The target is a cupin-like domain-containing protein from Burkholderia.

Target sequence: MAITKCGELSEQAFISRYLTTNQPVIVAGEMDTWGIYQEPALQYFATKCGDEQVQVYDNLFGLIDVCSLRAYLLASEENQDAGSLPGYVRWYAQFRDVDFVWSDPAFSMIEREWTHPSFLPKSSYCLPPSRKGQEIDVTRDAFPYKGIFISFAGCRTRLHRDPIGTQAIICQLQGTKRVTLYSPDAASKLECDGAFFDPMNPDKQMFPMGEHARPEGEIVLQPGEILFIPDGWYHDVLTLTASVSITWNFVHSARIRGFINGLKGQLTAPEASMVRYFFKGVDAGHLDEMETGLRRALHRANVLSDTLQKGSTEGTT

Starting minibinder sequence: MDFEKEFEKFKKEKEKLAKRLLKKLKKYLKKKGKLNKKKIKEAKEFLRFNVIDFSIAYFKYYFFN

Modelled complex:
């Protein structure tokens, strides 16, 4: 089965056909007017941001280095010459109160060279505050947890689903990535005891049905394409050619029921660690404040669902 | 494979990595004229979450993959 690709997509069509139905889509054409898309993005950032500190990760989620972008690029060339895999830059915009490692200077440089994709909702995002006591302004904070991702051929983010039930956007500025997508329905085949099946190194004991999971699609994401990954979808991403992308995660109110249902079952260890890390000053009171706000969002979602469908209530807590 | 033995080995490797990156961040902060007790605490917290806590939370992902 192939993932749908559109040359043009309205906000209403995105919401009704993909976001609400929890279906992936590739949108082309949005980036044609982006100034940062008109030139090789890797060269642009190397020239303009070479002295900026970046976050370097392994092919999973472990931070392995913090260094200048210039040092990263030199090390990557040396690693490739030696037959070793370079690290994976996931250069997030600031969400912690430290004064280094963030992509904010880079985003300031391209402020007029890219835009919020026109098909994405303009409002109704339900992401918890990124800082203690901070209210989310959905007109300004539409891209919480955004980042600039840089990777080289062979770099991989192994099959996983994103924690806490978020949606994801990948805007491929440069290079190509192979993306293999599995629906949430494959969970019993792909997920066991806090681990995920690896199709490239299968473990039949841990995942006896893993090789029977069929992807909903396998695509090569091209420069100029934007991929929407719905909440709960498993994805395995292999960098085919040196790549630069702008990415972010979000939670929209159209999907709030799934997000809150996950929270009612308690956060997994990775989810709890992410919440603690991504929110400034995380402590017991901050976690309680977030839970209270999310429980209010659940109440609103249940009321809306009952009004629009059958008036039934799923008010168990 | 011994899950508990591998977990302790993994944790020690991440603690060692965090110590190495802290030295690197201290050198960077000193070069920028920003090295002080507050910044060292912030760098330690940053590395604890990014090198150790996230990795431990995902250890099964690393162990079985």
């Amino acid at each position: 089965m192939a993932i749908t690709k559109c040359g043009e997509l309205s906000e209403q069509a995105f919401i009704s056909r993909y976001l609400t139905t929890n279906q992936p889509v590739i949108v082309a054409g949005e980036m044609d007017t982006w100034g940062i898309y008109q030139e090789p993005a890797l060269q642009y950032f190397a020239t303009k941001c070479g002295d900026e500190q970046v976050q370097v990760y392994d092919n999973l989620f472990g931070l392995i280095d913090v260094c200048s972008l210039r040092a990263y690029l030199l090390a990557s060339e040396e690693n490739q010459d030696a037959g070793s895999l370079p690290g994976y830059v996931r250069w997030y915009a600031q969400f912690r109160d430290v004064d280094f490692v963030w992509s904010d200077p880079a985003f300031s440089m391209i402020e007029r060279e890219w835009t919020h994709p026109s098909f994405l909702p303009k409002s109704s995002y339900c992401l918890p505050p990124s800082r203690k006591g901070q209210e989310i302004d959905v007109t300004r904070d539409a891209f919480p947890y955004k980042g600039i991702f840089i990777s080289f051929a062979g770099c991989r983010t192994r099959l996983h689903r994103d924690p806490i039930g978020t949606q994801a956007i990948i805007c491929q500025l440069q290079g190509t990535k192979r993306v293999t997508l599995y629906s949430p329905d494959a969970a019993s085949k792909l997920e066991c005891d806090g681990a995920f099946f690896d199709p490239m190194n299968p473990d039949k004991q841990m995942f006896p049905m893993g090789e029977h999971a069929r992807p909903e699609g396998e695509i090569v994401l091209q420069p100029g394409e934007i991929l929407f990954i719905p909440d709960g979808w498993y994805h395995d991403v292999l960098t085919l050619t040196a790549s630069v992308s702008i990415t972010w995660n979000f939670v929209h109110s159209a999907r709030i029921r799934g997000f809150i249902n996950g929270l009612k079952g308690q956060l997994t260890a990775p989810e709890a660690s992410m919440v603690r890390y991504f929110f400034k000053g995380v402590d017991a009171g901050h976690l309680d404040e977030m839970e209270t706000g999310l429980r209010r969002a659940l109440h609103r979602a249940n009321v809306l669902s009952d009004t629009l469908q059958k008036g039934s209530t799923e008010g168990t807590t | 494979m011994d899950f508990e033995k591998e977990f302790e080995k993994f944790k020690k490797e991440k603690e060692k990595l965090a110590k190495r990156l802290l030295k690197k961040l201290k050198k960077y902060l000193k070069k920028k004229g920003k090295l002080n007790k507050k910044k060292i605490k912030e760098a330690k917290e940053f590395l604890r979450f990014n090198v150790i806590d996230f990795s431990i939370a995902y250890f099964k992902y690393y162990f079985f993959n």

All structures and effects on binding described here come from a computer model rather than from measurement.

The first mutant, p.Tyr61Glu, is predicted to bind about as tightly as the starting binder, which remains the template for further edits. Tyr61, in the binder's second helix, rests against target Leu60, Arg158 and Phe196. Glutamate gives up the arginine contact but reaches target Ala195 and hydrogen-bonds to the Phe196 backbone, which may compensate for the missing ring.

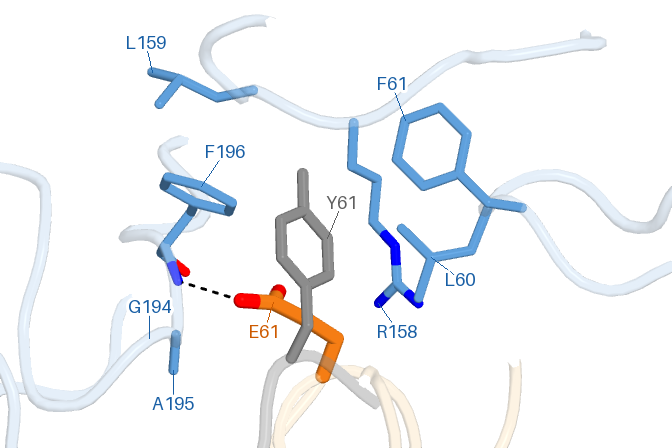
The p.Tyr61Glu edit, with the old side chain gray, the new one orange, and target residues including Leu60, Arg158 and Phe196 blue. The close-ups each come from a single predicted structure, whose polar contacts are dashed; the discussion ignores those that don't recur across predictions.

Combining p.Lys34Arg + p.Val51Trp + p.Asn65Gln is expected to reduce affinity. Arginine preserves the binder loop's salt bridge to target Asp99, tryptophan meets target Leu63 as valine does, and the terminal residue stays peripheral. Binder Tyr61, however, loses contact with target Arg158. The bulky tryptophan may shift the helix, though no edit is isolated.

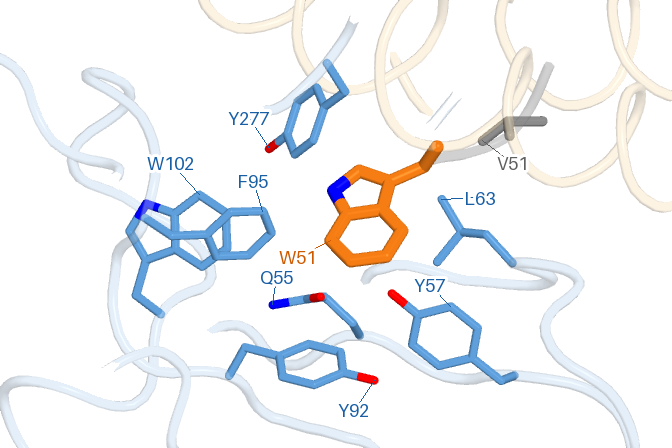
The p.Val51Trp edit near target Tyr57 and Leu63, with the old binder superimposed on the new pose.

With p.Lys60Ser, the binder is predicted to bind more weakly. Lys60, late in the second helix, lies against target Asp193, whereas serine only grazes target Ala195. The lysine's length and positive charge probably suit this acidic spot.

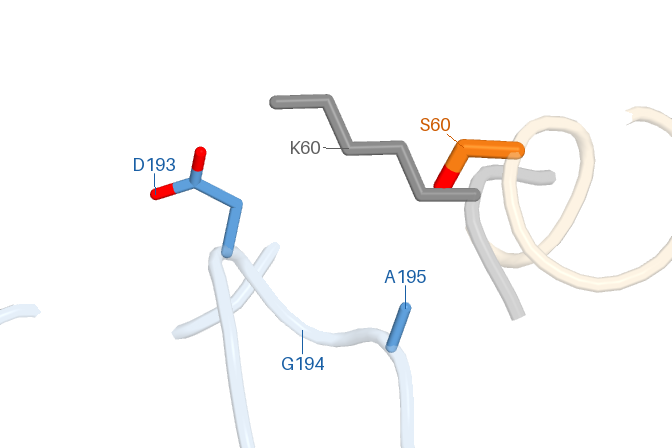
The p.Lys60Ser edit beside target Asp193 and Ala195.

In the first helix, p.Lys24Leu is predicted to be damaging. Lysine forms a salt bridge with target Asp65 and a hydrogen bond to the target's Val66 backbone. A leucine side chain can make neither, and a new hydrogen bond between binder Asn65 and target Asn201 apparently does not compensate.

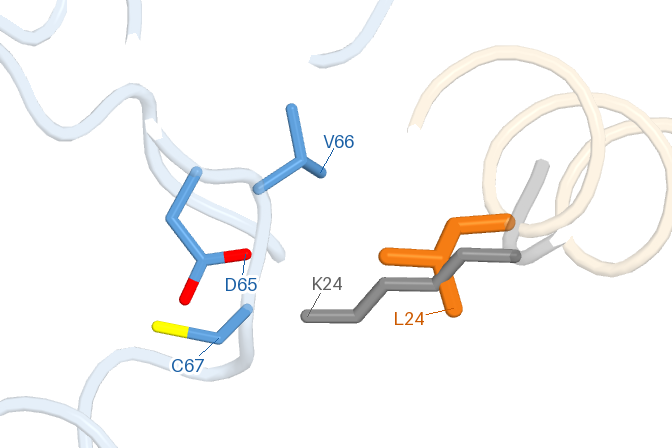
The p.Lys24Leu edit beside target Asp65 and Val66.

The mutant p.Glu42Tyr is expected to leave affinity about the same, and is not retained. Both side chains merely brush target Asp97 from the second helix, so little seems at stake locally. Elsewhere, binder Ala43 gains contact with target Phe100 while binder Phe54 loses target Met274.

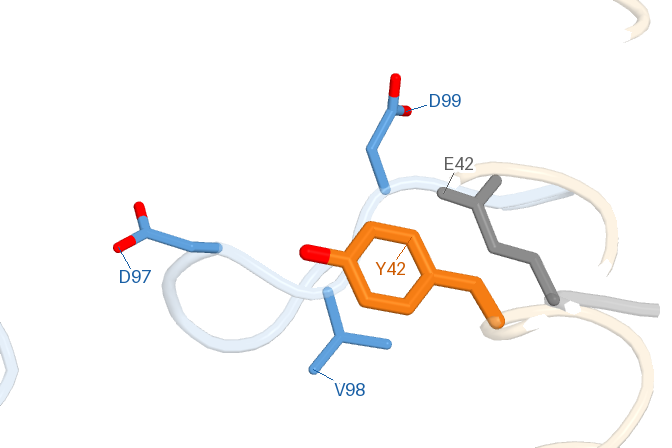
The p.Glu42Tyr edit near target Asp97 and Val98.

Together, p.Leu17Trp + p.Lys24Ala + p.Glu42Lys are predicted to be severely damaging. The binder can no longer be placed reliably, so its new contacts are unknown. In the template, Leu17 and Glu42 only skim the target, while Lys24 pairs with target Asp65. Losing that salt bridge plausibly contributes, but the other edits may share the blame.

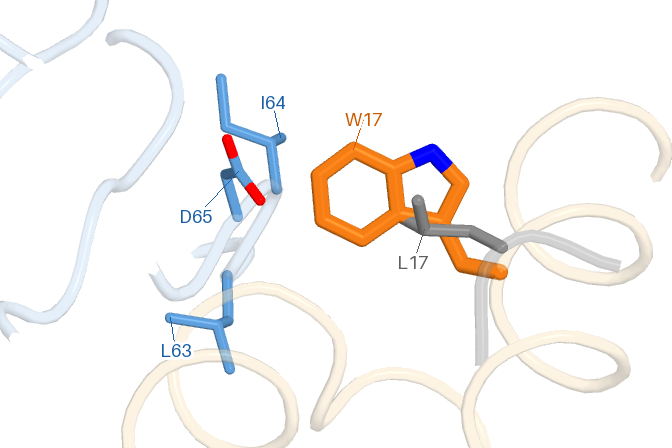
The p.Leu17Trp edit near target Leu63 and Ile64, with the mutant superimposed on the template's pose.

Weaker binding is predicted for p.Ala43Phe + p.Phe46His + p.Tyr62Glu. The new Phe43 reaches target Val98 and Asp99. His46 keeps target Phe100 and Trp102 and hydrogen-bonds to target Tyr277, but loses target Leu63. Glu62 gains a salt bridge to target Arg158 at the cost of tyrosine's packing and its hydrogen bonds to target Asp58 and Gly62. The new contacts seem a poor exchange for the original aromatic ones.

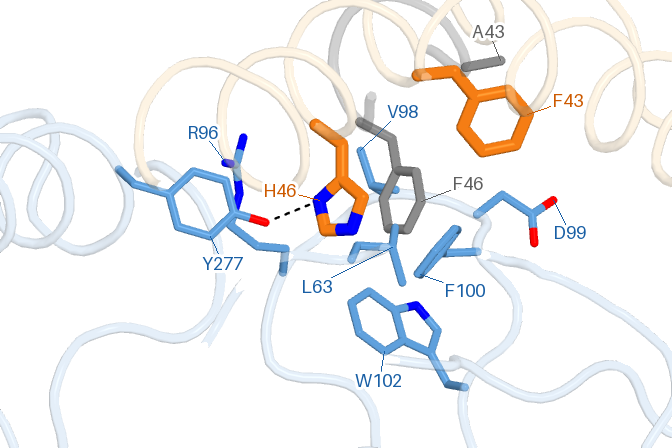
The p.Ala43Phe + p.Phe46His edits among target Val98, Phe100, Trp102 and Tyr277.

The loop edit p.Lys34Thr is predicted to be tolerated, without displacing the template. Threonine drops the salt bridge to target Asp99 and finds no lasting partner. This bridge may be dispensable because binder Lys39 also pairs with that aspartate.

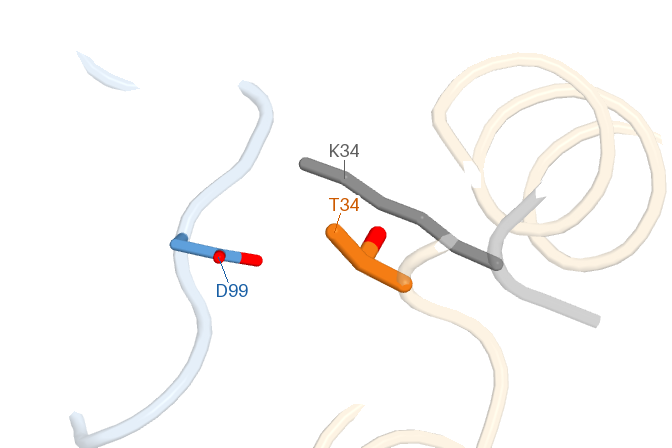
The p.Lys34Thr edit near target Asp99.

For p.Phe49Tyr + p.Tyr61His + p.Phe64Gly, predicted binding is essentially unchanged, and the template stands. Tyr49 keeps target Tyr277 and adds target Met274. His61, like glutamate before it, hydrogen-bonds to the target's Phe196 backbone, while Gly64 gives up target Met206. These gains and losses may cancel, or each may be small.

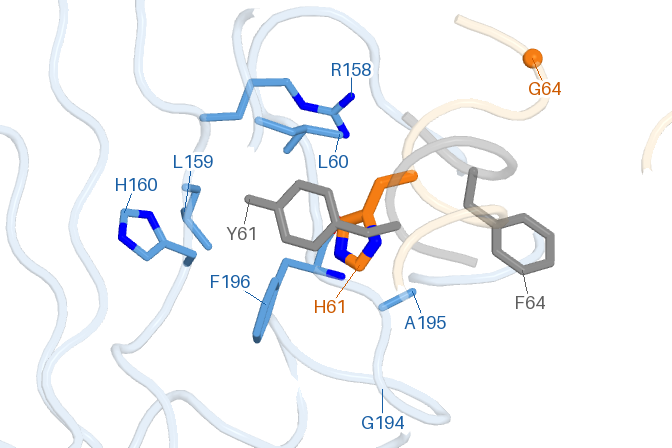
The p.Tyr61His + p.Phe64Gly edits, with target Leu60, Arg158 and Phe196.

The edit p.Leu21Ile is predicted to be neutral and is set aside. The isomeric side chain, in the first helix, still lies against target Asp65 and also reaches target Val66, while binder Leu29 meets target Phe100. Extra contacts need not mean tighter predicted binding.

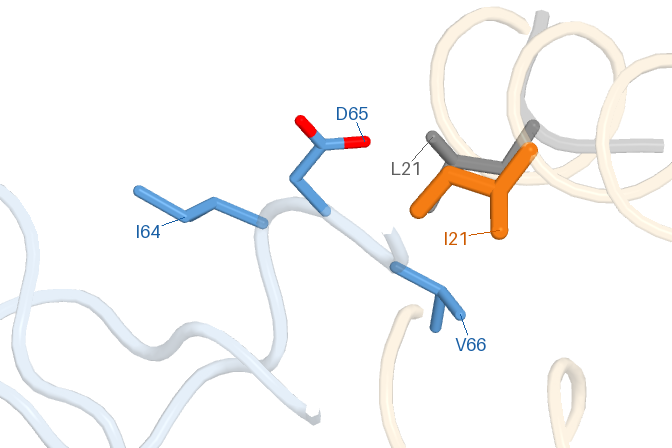
The p.Leu21Ile edit beside target Asp65 and Val66.

Little change in affinity is expected from p.Leu25Gln + p.Phe54Trp + p.Tyr62Phe, so the template is kept. Gln25 stays against target Phe100 and hydrogen-bonds to the target's Asp99 backbone, and Trp54 extends from target Met274 to Pro270. Phe62 retains target Leu60 but lacks the hydroxyl for bonding to target Asp58 and Gly62. Gains at the other positions could mask that loss.

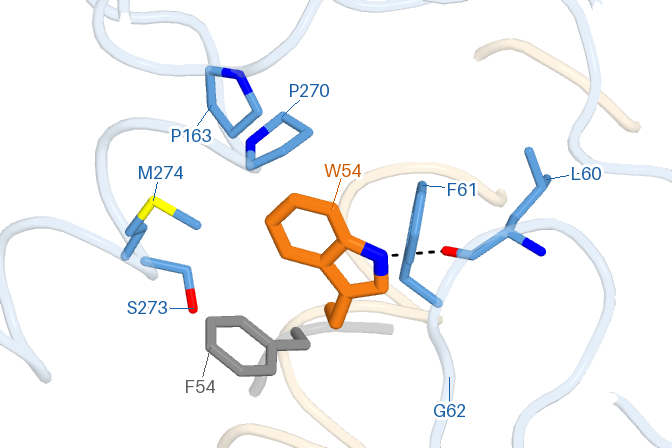
The p.Phe54Trp edit near target Pro270 and Met274.

Near the binder's C terminus, p.Phe64Gln is predicted to be tolerated, though it is not carried forward. Phenylalanine leans on target Met206, which glutamine scarcely reaches. In agreement with the earlier glycine, this suggests that the ring contributes little.

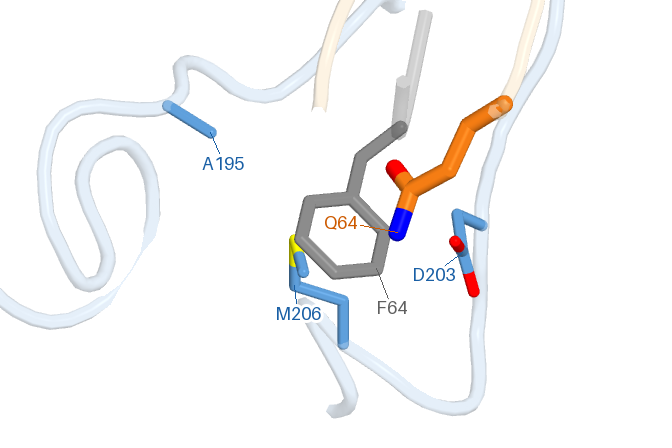
The p.Phe64Gln edit near target Asp203 and Met206.

The mutant p.Phe46Gln + p.Val51Tyr + p.Lys60Gln is predicted to bind far more weakly. Gln46 hydrogen-bonds to target Arg96 and keeps target Phe100 and Trp102, but neither it nor Tyr51 holds on to target Leu63. Gln60 loses target Asp193, and binder Tyr61 and Tyr62 also shed contacts. Uncovering the hydrophobic leucine probably compounds the loss of the lysine, although the effects cannot be separated.

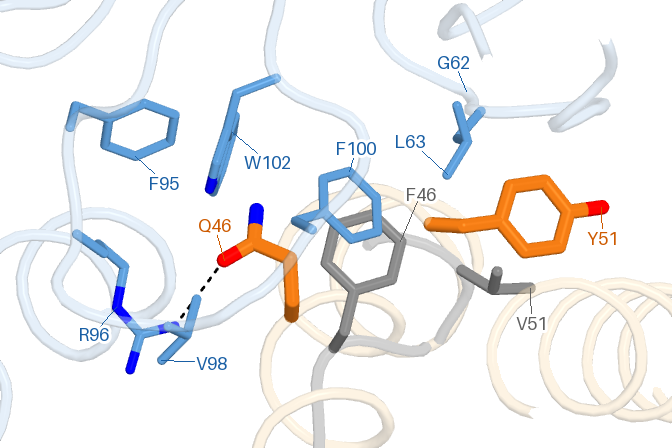
The p.Phe46Gln + p.Val51Tyr edits around target Leu63, Arg96, Phe100 and Trp102.

The combination p.Glu42Asp + p.Asn50Gly + p.Tyr61Glu is expected to enhance affinity, and it becomes the template. The shorter Asp42 settles against target Val98. Gly50 gives up asparagine's hydrogen bond to target Tyr57 but forms a backbone-to-backbone one with target Leu63, perhaps because removing the side chain lets the helix approach. Glu61 forms a salt bridge with target Arg158 and again bonds to the target's Phe196 backbone. Since p.Tyr61Glu alone is predicted to be neutral, the gain seems to require one or both of its companions.

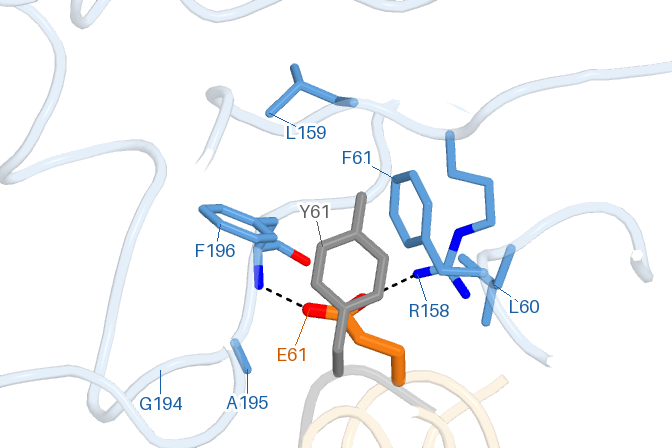
The p.Tyr61Glu edit among target Arg158, Ala195 and Phe196.

On this template, p.Ile56Leu is predicted to be advantageous, and it too is carried forward. Neither side chain makes steady contact with the target from this second-helix position, so direct contacts do not explain the gain. Elsewhere, binder Lys39 adds packing against target Asp99, Glu61 trades its salt bridge to target Arg158 for packing, and the binder's tail loses contacts. A subtle repositioning of the helix is possible.

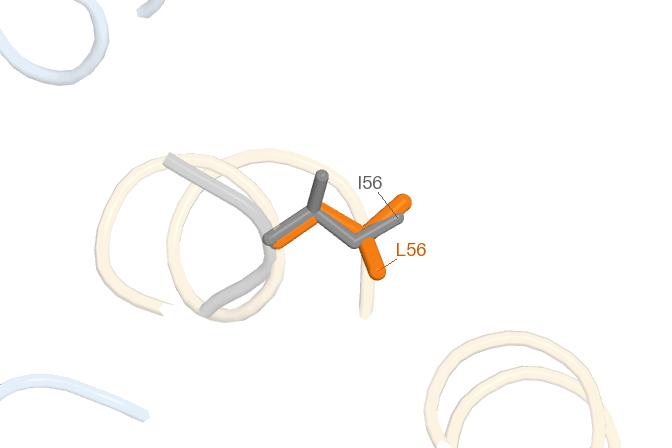
The p.Ile56Leu edit, with no target residue near enough to draw.

Adding p.Leu25Arg + p.Tyr62Ser + p.Phe64His is expected to reduce affinity. Arg25 keeps leucine's contact with target Phe100 and adds hydrogen bonds to that residue's backbone and to target Gln53, while His64 replaces an already marginal residue. Ser62 loses tyrosine's hold on target Asp58, Leu60 and Gly62, and neighbouring Glu61 loses packing too. Removing the tyrosine is a plausible cause, though it is not tested alone.

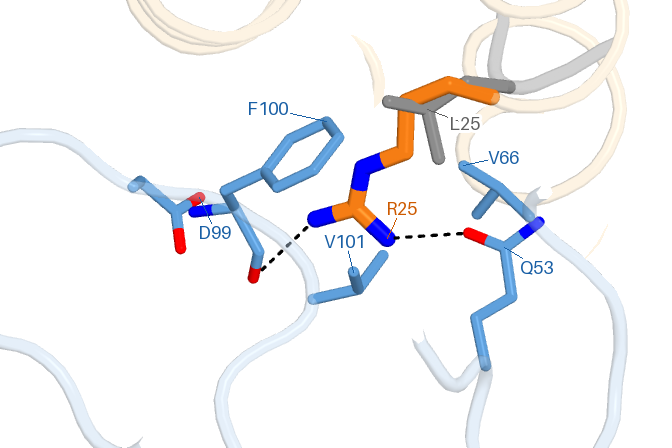
The p.Leu25Arg edit near target Gln53, Phe100 and Val101.

The best design overall carries p.Glu42Asp + p.Asn50Gly + p.Ile56Leu + p.Tyr61Glu. It is predicted to bind more tightly than the starting binder, with a confidently modelled interface.

Final sequence: MDFEKEFEKFKKEKEKLAKRLLKKLKKYLKKKGKLNKKKIKDAKEFLRFGVIDFSLAYFKEYFFN

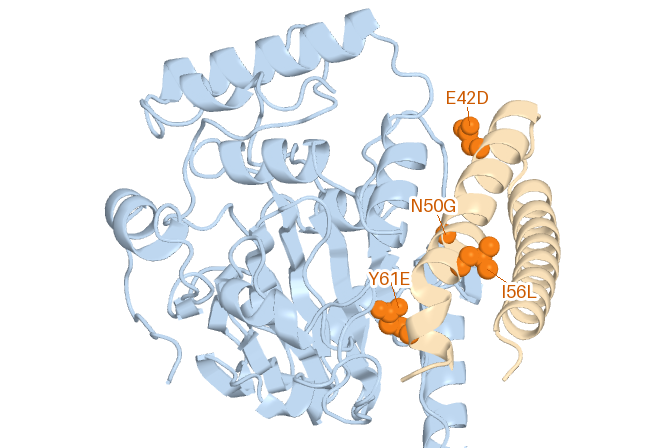
The final complex, with the target pale blue, the binder pale orange and side chains that differ from the start as orange spheres.

The predictions favor a binder that covers this target's hydrophobic loop residues and meets nearby acids with lysines. Binder Phe46 and Val51 cover target Leu63, with Phe46 also reaching target Phe100 and Trp102. Binder Phe49, Phe54, Ala57 and Tyr58 line the target helix from Ala269 to Tyr277. Single edits give the clearest support to Lys24, facing target Asp65, and Lys60, facing target Asp193. Binder position 62 appears to want an aromatic ring, whereas position 61 accepts tyrosine, histidine or glutamate, and positions 34 and 64 are permissive.

Asp42, Gly50 and Glu61 are favored as a set in the binder, with Leu56 adding an apparently indirect benefit. The predictions argue against replacing Lys24 or Lys60 with uncharged residues. Less certainly, because the evidence comes from combined edits, they also disfavor polar residues at binder position 46, bulky aromatics at 51 and loss of the ring at 62.